# Fitting a helical minibinder to a bacterial HEPN domain-containing protein

The site on this bacterial HEPN domain-containing protein posed a problem of mixed chemistry. Aromatic and aliphatic side chains lay among acids, amides and bases, so a partner had to cover nonpolar surface while accommodating polar groups that would otherwise interact with water.

Target sequence: MGDLICYQGRVKSKTLTWLELAKNDLEFAKEILENKKRPHYAAHFCHQAVEKLFKAVIQEKTNDIPLRTHNFKLLCQQAKINIPEERMKWLLSLSPHYIGTKYPEDVFKLYKQYSQRFTETLYKQTKEFFEWLKTSYLK

Starting binder, 70 residues: DDDDEDDDDDDDERLRRAIIFLRVLTRQALRYFRLIERAEEEGDDERLEELFNRLEKIFDEYEKISDELR

A model of the two together, with the target as the first chain:
């Protein structure tokens, strides 16, 4: 396989797709928090940003199609990477913030369970993990 | 794996257009958050139902576009 050219161009093309979608979700989370109205949506997009970043890692490091799952343990296994235990603990604490339904009525009920301050902290932690994962396994 | 050069150029353009459209949907969702809050304050239940339906469609489209880029 043309490692010199293909390594930079081909893998980056499909990896870039997942990475750009992940970055867009992270930016959306930030914009929702700056709006200060619906912080639980920001938490949801924090989850989605990390999920898509794992799919970028899977695309970069394997020939596999990323699993259609929200389960971070399965995504880590498919990516064939080893995440330090403290980071894995944090990552698994992100799992409950995935919103299984997109209906605004259900979102309204969830709003009261999320403070702005809690969600700003979650976003900061998510951005730190995101940059670590990207830097560690993507260039 | 059996990609060719034409596919790469088309994929880049598809990604660029998709990111632009996702950002439009982001702005629309943020506007609807504000409109829903106002309708709640005014007790306008008919307007609320309309706005919830529109917000749902925005999130559905956001997810659909992301899925289509795979």
């Amino acid at each position: 396989m043309g490692d010199l050219i293909c390594y930079q161009g081909r893998v980056k093309s499909k990896t870039l797709t997942w990475l750009e979608l992940a970055k867009n979700d992270l930016e959306f989370a930030k914009e929702i928090l700056e709006n200060k109205k619906r912080p639980h949506y920001a938490a949801h997009f924090c989850h989605q940003a990390v999920e898509k970043l794992f799919k970028a890692v899977i695309q970069e490091k394997t020939n596999d199609i990323p699993l259609r799952t929200h389960n971070f343990k399965l995504l880590c296994q498919q990516a064939k990477i080893n995440i330090p235990e403290e980071r894995m603990k944090w990552l698994l604490s992100l799992s409950p913030h995935y919103i299984g339904t997109k209906y605004p009525e259900d979102v309204f009920k969830l709003y009261k369970q999320y403070s702005q301050r809690f969600t700003e902290t979650l976003y900061k932690q998510t951005k730190e993990f995101f940059e670590w994962l990207k830097t560690s396994y993507l260039k | 794996d059996d990609d060719d050069e034409d596919d790469d150029d088309d994929d880049d353009e598809r990604l660029r257009r998709a990111i632009i459209f996702l950002r439009v949907l982001t702005r629309q969702a943020l506007r609807y958050f504000r409109l829903i809050e106002r309708a709640e304050e005014e007790g306008d239940d008919e307007r609320l139902e309309e706005l919830f339906n529109r917000l749902e469609k925005i999130f559905d489209e956001y997810e659909k576009i992301s899925d289509e880029l795979r």

At the start, the binder's first helix ran along the target from L16 and E20, past F28, to R38 and Y41. Its second helix set F59 and Y62 against target F28 and F45, and its C-terminus reached target W18.

All structures and binding changes described here were computed by a predictive model, not measured. Each design was made from the best one so far, the incumbent, and its mutations were carried forward only if it displaced that incumbent.

## Design 1: T26M and F59A

By the model's reckoning, the T26M/F59A variant was a weaker binder than the starting design. Methionine 26, on the first helix, lay against target F28 as threonine had. Alanine 59 gave up the phenyl ring's contacts with target F28, Y41 and F45, and binder L30 lost touch with target E31. The missing ring was the likelier cause, although the mutations were not separated.

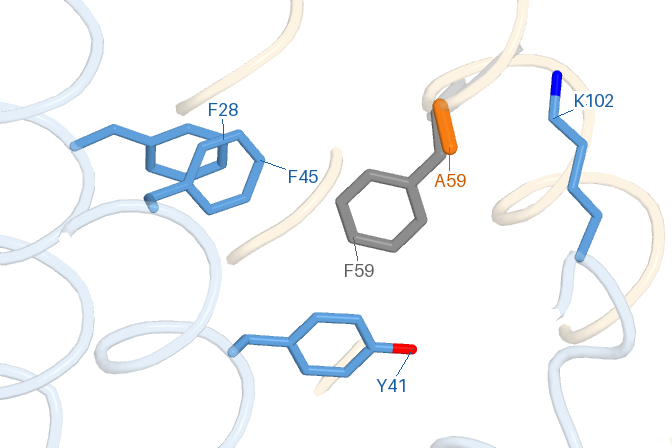
F59A beside target F28, Y41 and F45, with the old side chain in gray, the new one in orange and target residues in blue. These views use one predicted model apiece and draw its polar contacts as dashes; the text counts only contacts that most of the models share.

## Design 2: D12L

With D12L, predicted binding ended up about as good as before. The aspartate, early in the first helix, had no settled partner, whereas leucine rested against target S13 and K14. This added contact at the polar margin of the site brought no evident benefit, and the starting design stayed.

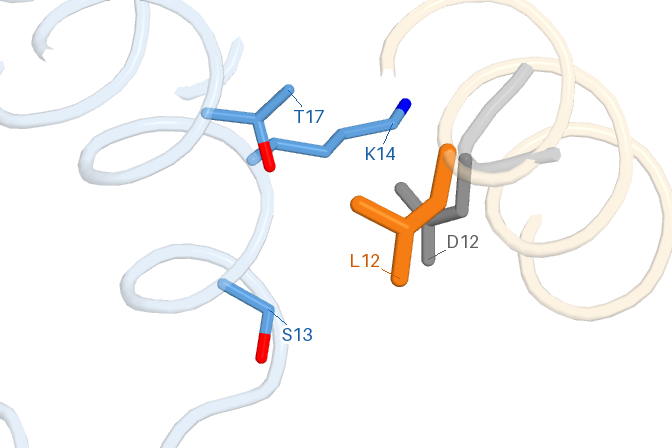
D12L near target S13, K14 and T17, with the old binder superimposed on the new pose.

## Design 3: L22I and F59H

L22I with F59H was a large predicted loss for binding. Binder L22 had only brushed target L21 and N24, while F59 had sat among the target's aromatic rings. The variant could not be placed reliably, leaving no new contacts to interpret. A smaller, more polar imidazole plausibly suited those rings poorly, but branching at position 22 may also have mattered.

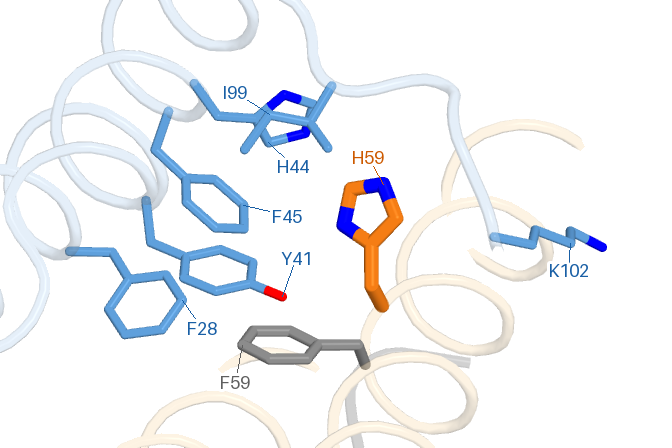
F59H with target F28, Y41, H44 and F45.

## Design 4: D1E

The model judged the D1E variant as good a binder as the incumbent, which stayed in place. Neither acid made lasting contact with the target from the binder's N-terminal loop, and the extra methylene left the charge unchanged.

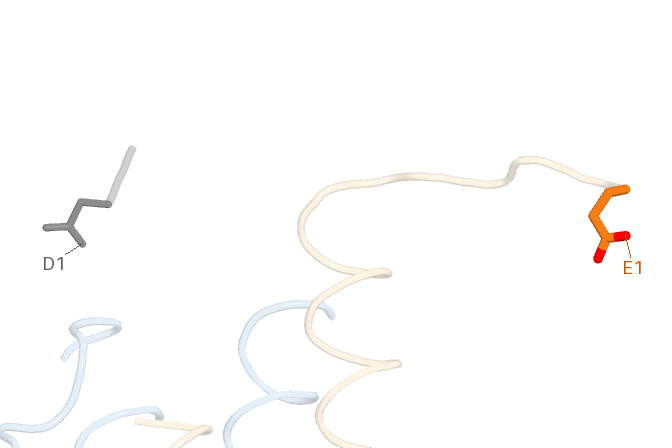
D1E, with the old binder superimposed on the new pose and no target residue near enough to be drawn.

## Design 5: E37K and E40F

As for E37K with E40F, the binder was predicted to bind far worse. Late in the first helix, E37 had lain against target K37, and E40 had formed a salt bridge with target R38 while touching F108. The variant had no dependable bound arrangement. Removing both acids and adding a lysine probably spoiled the charge match with this basic target loop.

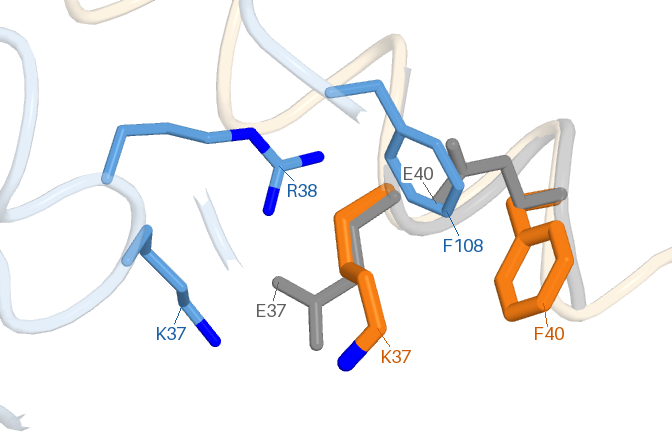
E37K and E40F near target K37, R38 and F108, with the variant superimposed on the earlier design's pose.

## Design 6: T26L

T26L was binding-neutral in the prediction and was not retained. Leucine kept threonine's contact with target F28 and also reached F45. Elsewhere, binder L30 met target F28 and binder L48 met target F108, but binder Y62 parted from F28. The gains and the loss in nonpolar packing may have roughly cancelled.

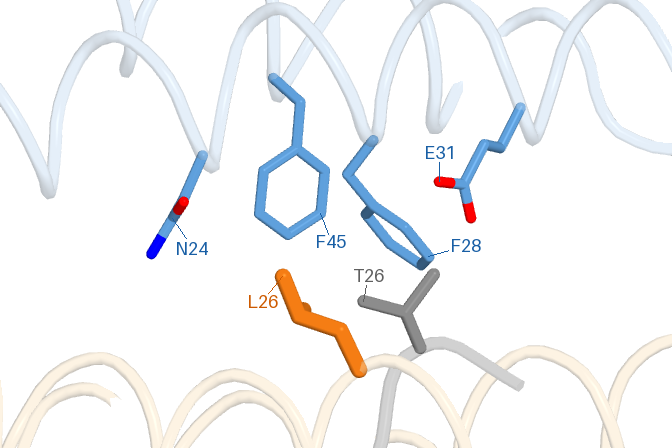
T26L among target N24, F28, E31 and F45.

## Design 7: R34N

By the model's estimate, the R34N variant was a far stronger binder, and it became the incumbent. Arginine had merely grazed target N35 from the first helix; asparagine formed a hydrogen bond with it, and neighboring binder F33 gained contact with target K37. The short amide apparently had the reach to pair with another amide. Removing a positive charge near the basic loop may have helped too.

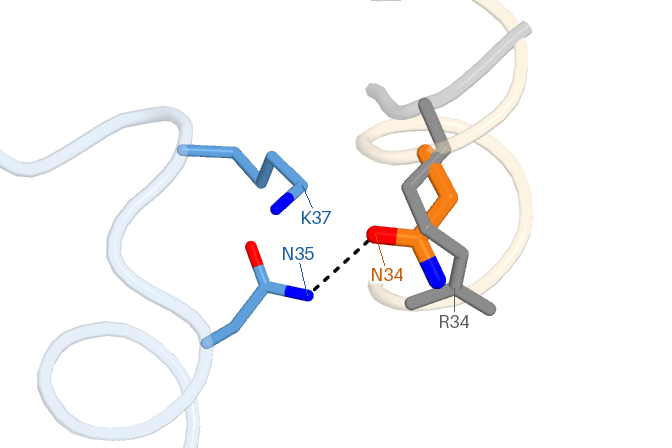
R34N beside target N35 and K37.

## Design 8: F59Y

With F59Y, modelled binding ended up far worse than that of the new incumbent. Tyrosine touched target F28, Y41 and F45 just as phenylalanine had, so the contacts alone did not explain the result. One possibility was that the added hydroxyl crowded the cluster or shed its water without finding a replacement partner.

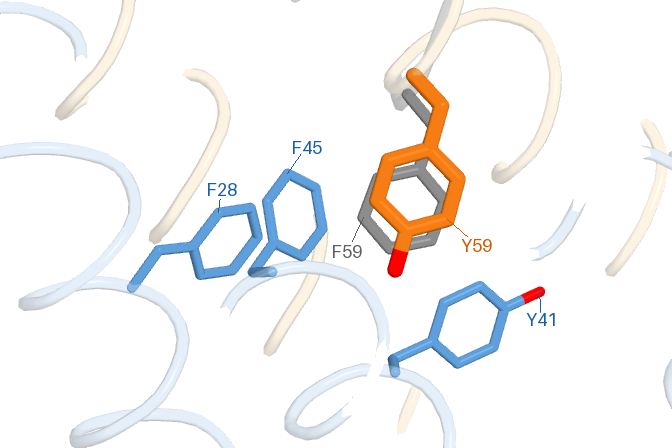
F59Y against target F28, Y41 and F45.

## Design 9: R23A and E40K

R23A with E40K was a computed loss for binding. Binder R23 by then only skimmed target N24 and E27, and alanine made no persistent contact. Lysine 40 replaced the salt bridge to target R38 with a close approach of like charges, while binder E37 switched its own bridge from target K37 to R38. Repulsion seemed the likelier culprit, and new contacts from binder L55 to target Y41 and binder D67 to target R68 did not rescue the pair.

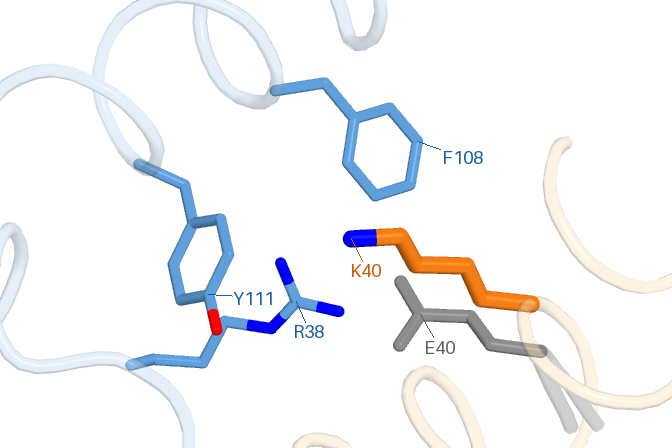
E40K near target R38, F108 and Y111.

## Design 10: S66Q and R70L

The model rated the S66Q/R70L variant a stronger binder than the incumbent, and both mutations joined R34N. On the second helix, glutamine 66 settled against target L21, which serine had scarcely reached. The terminal arginine had touched target W18 and R68, holding its charge near target K55 and R68. Leucine kept the backbone hydrogen bond to target K14 and nestled against T17, W18 and L21. Better packing and relief of repulsion probably contributed, though neither mutation was tested alone.

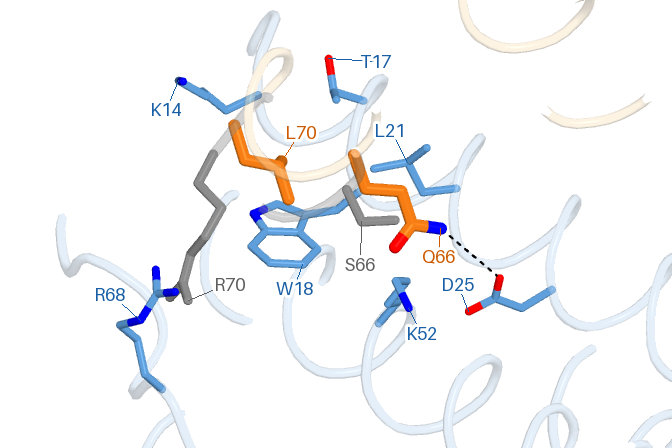
S66Q and R70L with target K14, T17, W18, L21 and R68.

## Design 11: D11R

As for D11R, the binder was expected to bind about as well as before, and the incumbent stood. Neither residue engaged the target steadily from the start of the first helix, which may explain why charge reversal was tolerated. Binder E40 picked up contact with target F108, to no apparent effect.

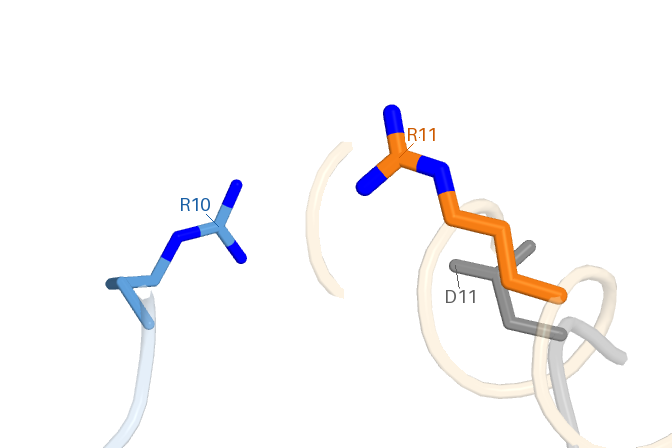
D11R near target R10.

## Design 12: I19D and T26M

I19D with T26M was a heavy loss for predicted binding. On the first helix, isoleucine 19 had leaned on target E20, whereas aspartate only grazed target N24. Methionine 26 added contact with N24 to that with target F28, and binder Y62 lost its hydrogen bond to N24. An acid near E20 could have been unfavorable, but methionine could also have disturbed the polar network.

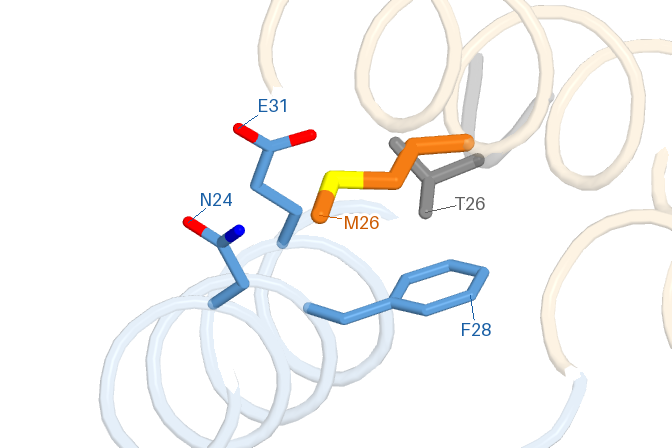
T26M beside target N24, F28 and E31.

## Design 13: L22F

By the model's reckoning, the L22F variant was a far weaker binder than the incumbent. Leucine had sat lightly by target L21 and N24. Phenylalanine pressed against L21, while binder Q66 and L70 both lost that partner and binder L30 lost target N35. The larger ring appeared to win its own contact at the expense of the wider fit.

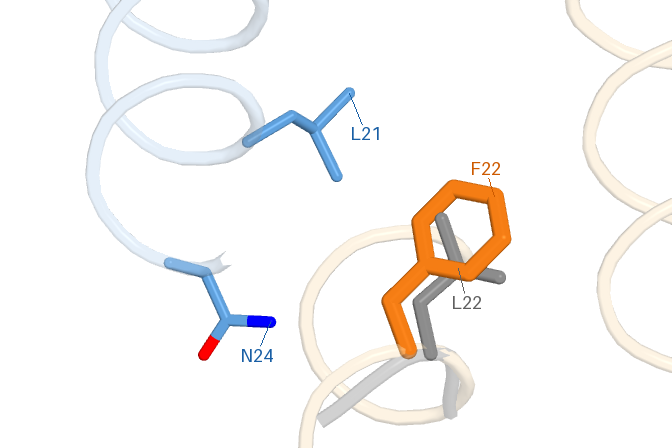
L22F near target L21 and N24, with the old binder superimposed on the new pose.

## Design 14: A29I and L30Y

With A29I and L30Y, computed binding ended up far worse. In the middle of the first helix, isoleucine 29 met target F28 more fully than alanine had. Tyrosine 30 kept target F28 and N35 but lost leucine's contacts with E31 and I32. Binder N34 also lost its hydrogen bond to target N35, binder F59 its contact with F28, and binder D60 its salt bridge to target K102. The combined bulk probably exceeded the space available.

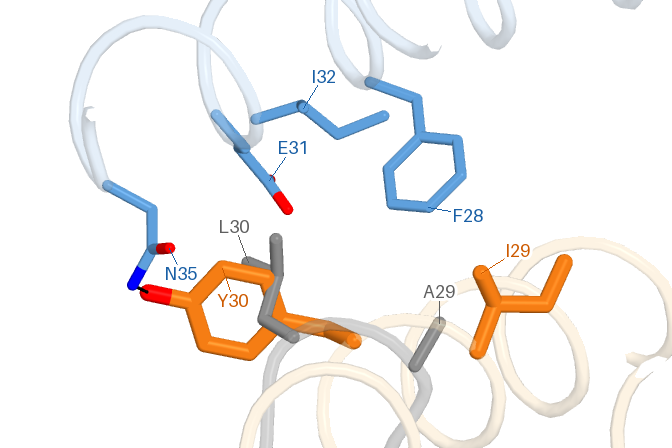
A29I and L30Y facing target F28, E31, I32 and N35.

## Design 15: L70G

L70G was a predicted loss for binding. Glycine hardly reached target K14 and W18, surrendering leucine's backbone hydrogen bond and its packing against target T17, W18 and L21. A salt bridge from binder R23 to target E31 did not compensate. The result suggested that the leucine side chain helped anchor the terminus.

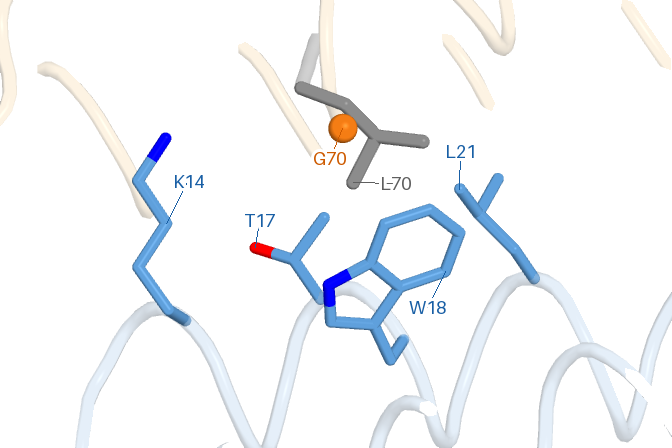
L70G with target K14, T17, W18 and L21.

## Design 16: E40I and F59V

The model made the E40I/F59V variant a weaker binder than the incumbent. Isoleucine 40 touched target F108 but could not replace the salt bridge to R38. Valine 59 kept only a glancing contact with target Y41 in the aromatic cluster. Binder I19 shifted from target E20 to N24, and binder L30 left target F28. Either the lost charge or the lost ring could have accounted for the decline.

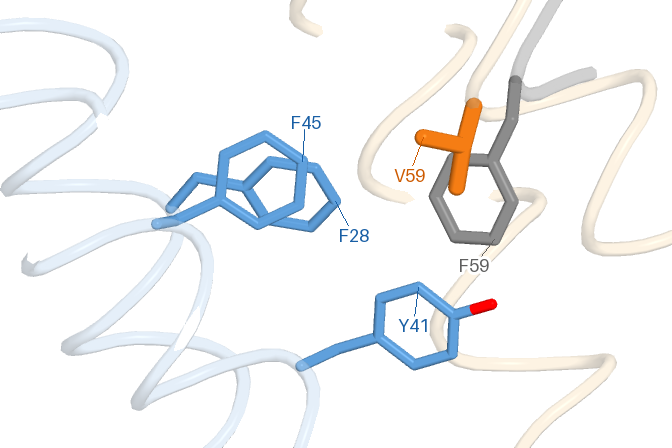
F59V opposite target F28, Y41 and F45.

## Design 17: T26R

As for T26R, the binder was predicted to bind better, and the mutation was carried forward. Threonine had simply rested on target F28. Arginine kept that contact, lay along target N24, hydrogen-bonded to its side chain and backbone, and formed salt bridges with target E27 and E31. Binder L22, E40 and L69 gained contacts with target N24, F108 and T17, respectively. Since leucine had brought no gain here in an earlier background, the advantage probably came from a charged tip that served the polar residues around the ring.

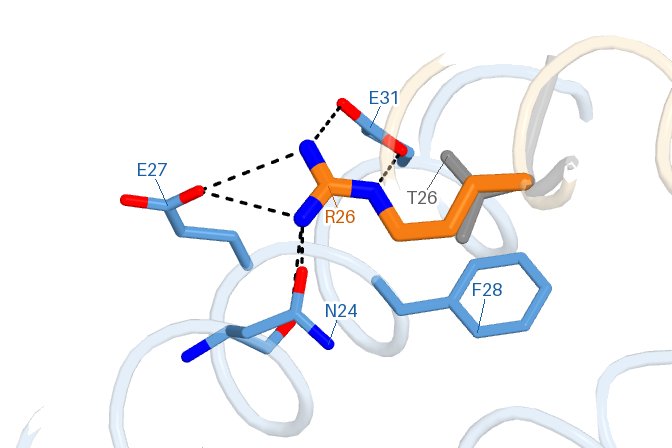
T26R among target N24, E27, F28 and E31.

## Design 18: F59I and Y62K

F59I with Y62K was a loss for modelled binding. Isoleucine 59 only skirted target F28 and F45. Tyrosine 62 had touched both rings and hydrogen-bonded to target N24 and D25; lysine kept F45 and paired with D25, but approached the like charge of target K52. Binder R26 also lost a hydrogen bond to N24. The new salt bridge seemingly could not repay the loss of both aromatic side chains.

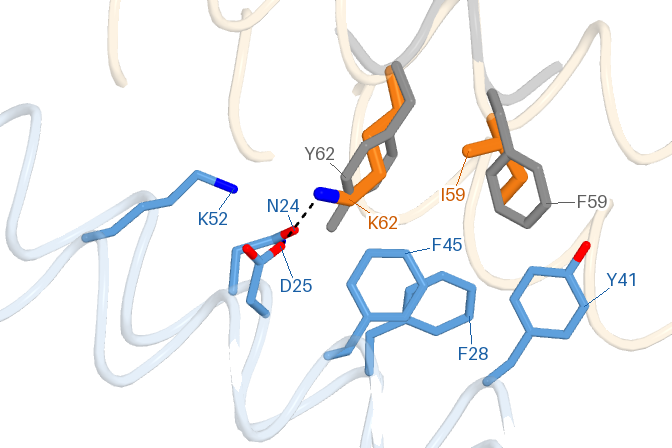
F59I and Y62K with target N24, D25, F28, F45 and K52.

## Design 19: D12L and F33I

In the model's assessment, the D12L/F33I variant was as good a binder as the incumbent, and it was not adopted. Leucine 12 brushed target L16, where aspartate had made no steady contact. Isoleucine 33 retained phenylalanine's contacts with target R38 and Y41 and exchanged I32 for K37, while binder E37 gained a salt bridge to R38. An aromatic ring appeared dispensable at position 33.

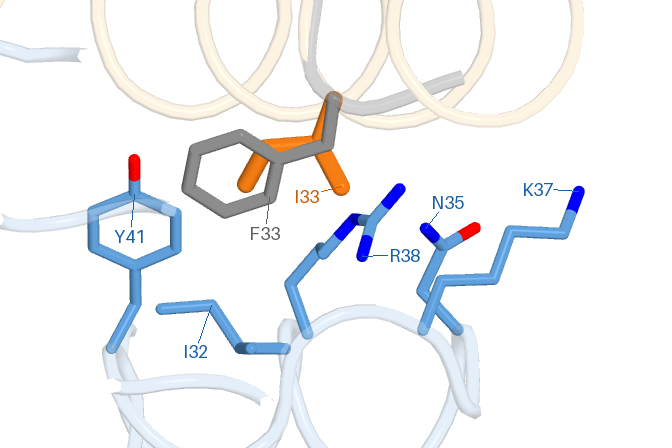
F33I near target I32, K37, R38 and Y41.

## The resulting binder

The best design overall was design 17, carrying T26R, R34N, S66Q and R70L. It was predicted to bind far better than the starting design, with a confidently modelled interface.

Final sequence: DDDDEDDDDDDDERLRRAIIFLRVLRRQALRYFNLIERAEEEGDDERLEELFNRLEKIFDEYEKIQDELL

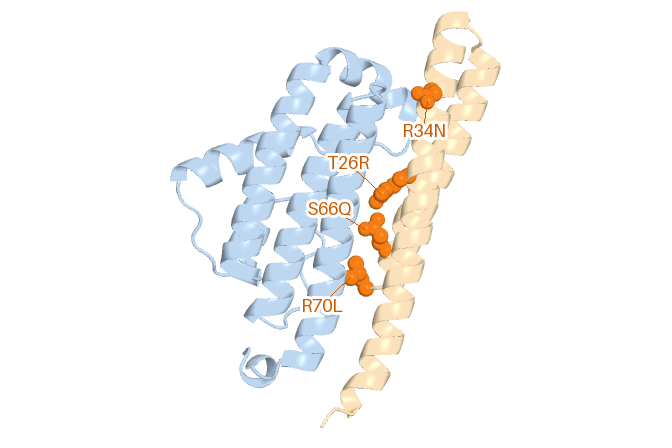
The whole final complex, with the target in pale blue, the binder in pale orange and side chains that differ from the start as orange spheres.

## What the target asked of a binder

The predictions favored a closely fitted nonpolar center. Binder F59 met target F28, Y41 and F45, and every design that replaced it fared worse, although only tyrosine was tested alone. Binder A29, L30 and Y62 completed the packing around F28, with Y62 also hydrogen-bonding to target N24 and D25. Position 33 accepted either phenylalanine or isoleucine.

Around that center, the predictions favored complementary side chains on the binder: arginine at 26 for target N24, E27 and E31, a short amide at 34 for target N35, and acids at 37 and 40 facing target K37 and R38. At the C-terminus they favored glutamine at 66 together with leucine at 70, the latter covering target T17, W18 and L21.

Mutations at binder positions 1, 11 and 12 made little predicted difference. The changes to avoid were a hydroxyl on ring 59, a phenyl ring at 22 and removal of the side chain at 70. On the less direct evidence of paired mutations, the predictions also disfavored smaller residues at 59, lysine at 62, added bulk at 29 and 30, an acid at 19, and positive charge opposite the target's basic loop.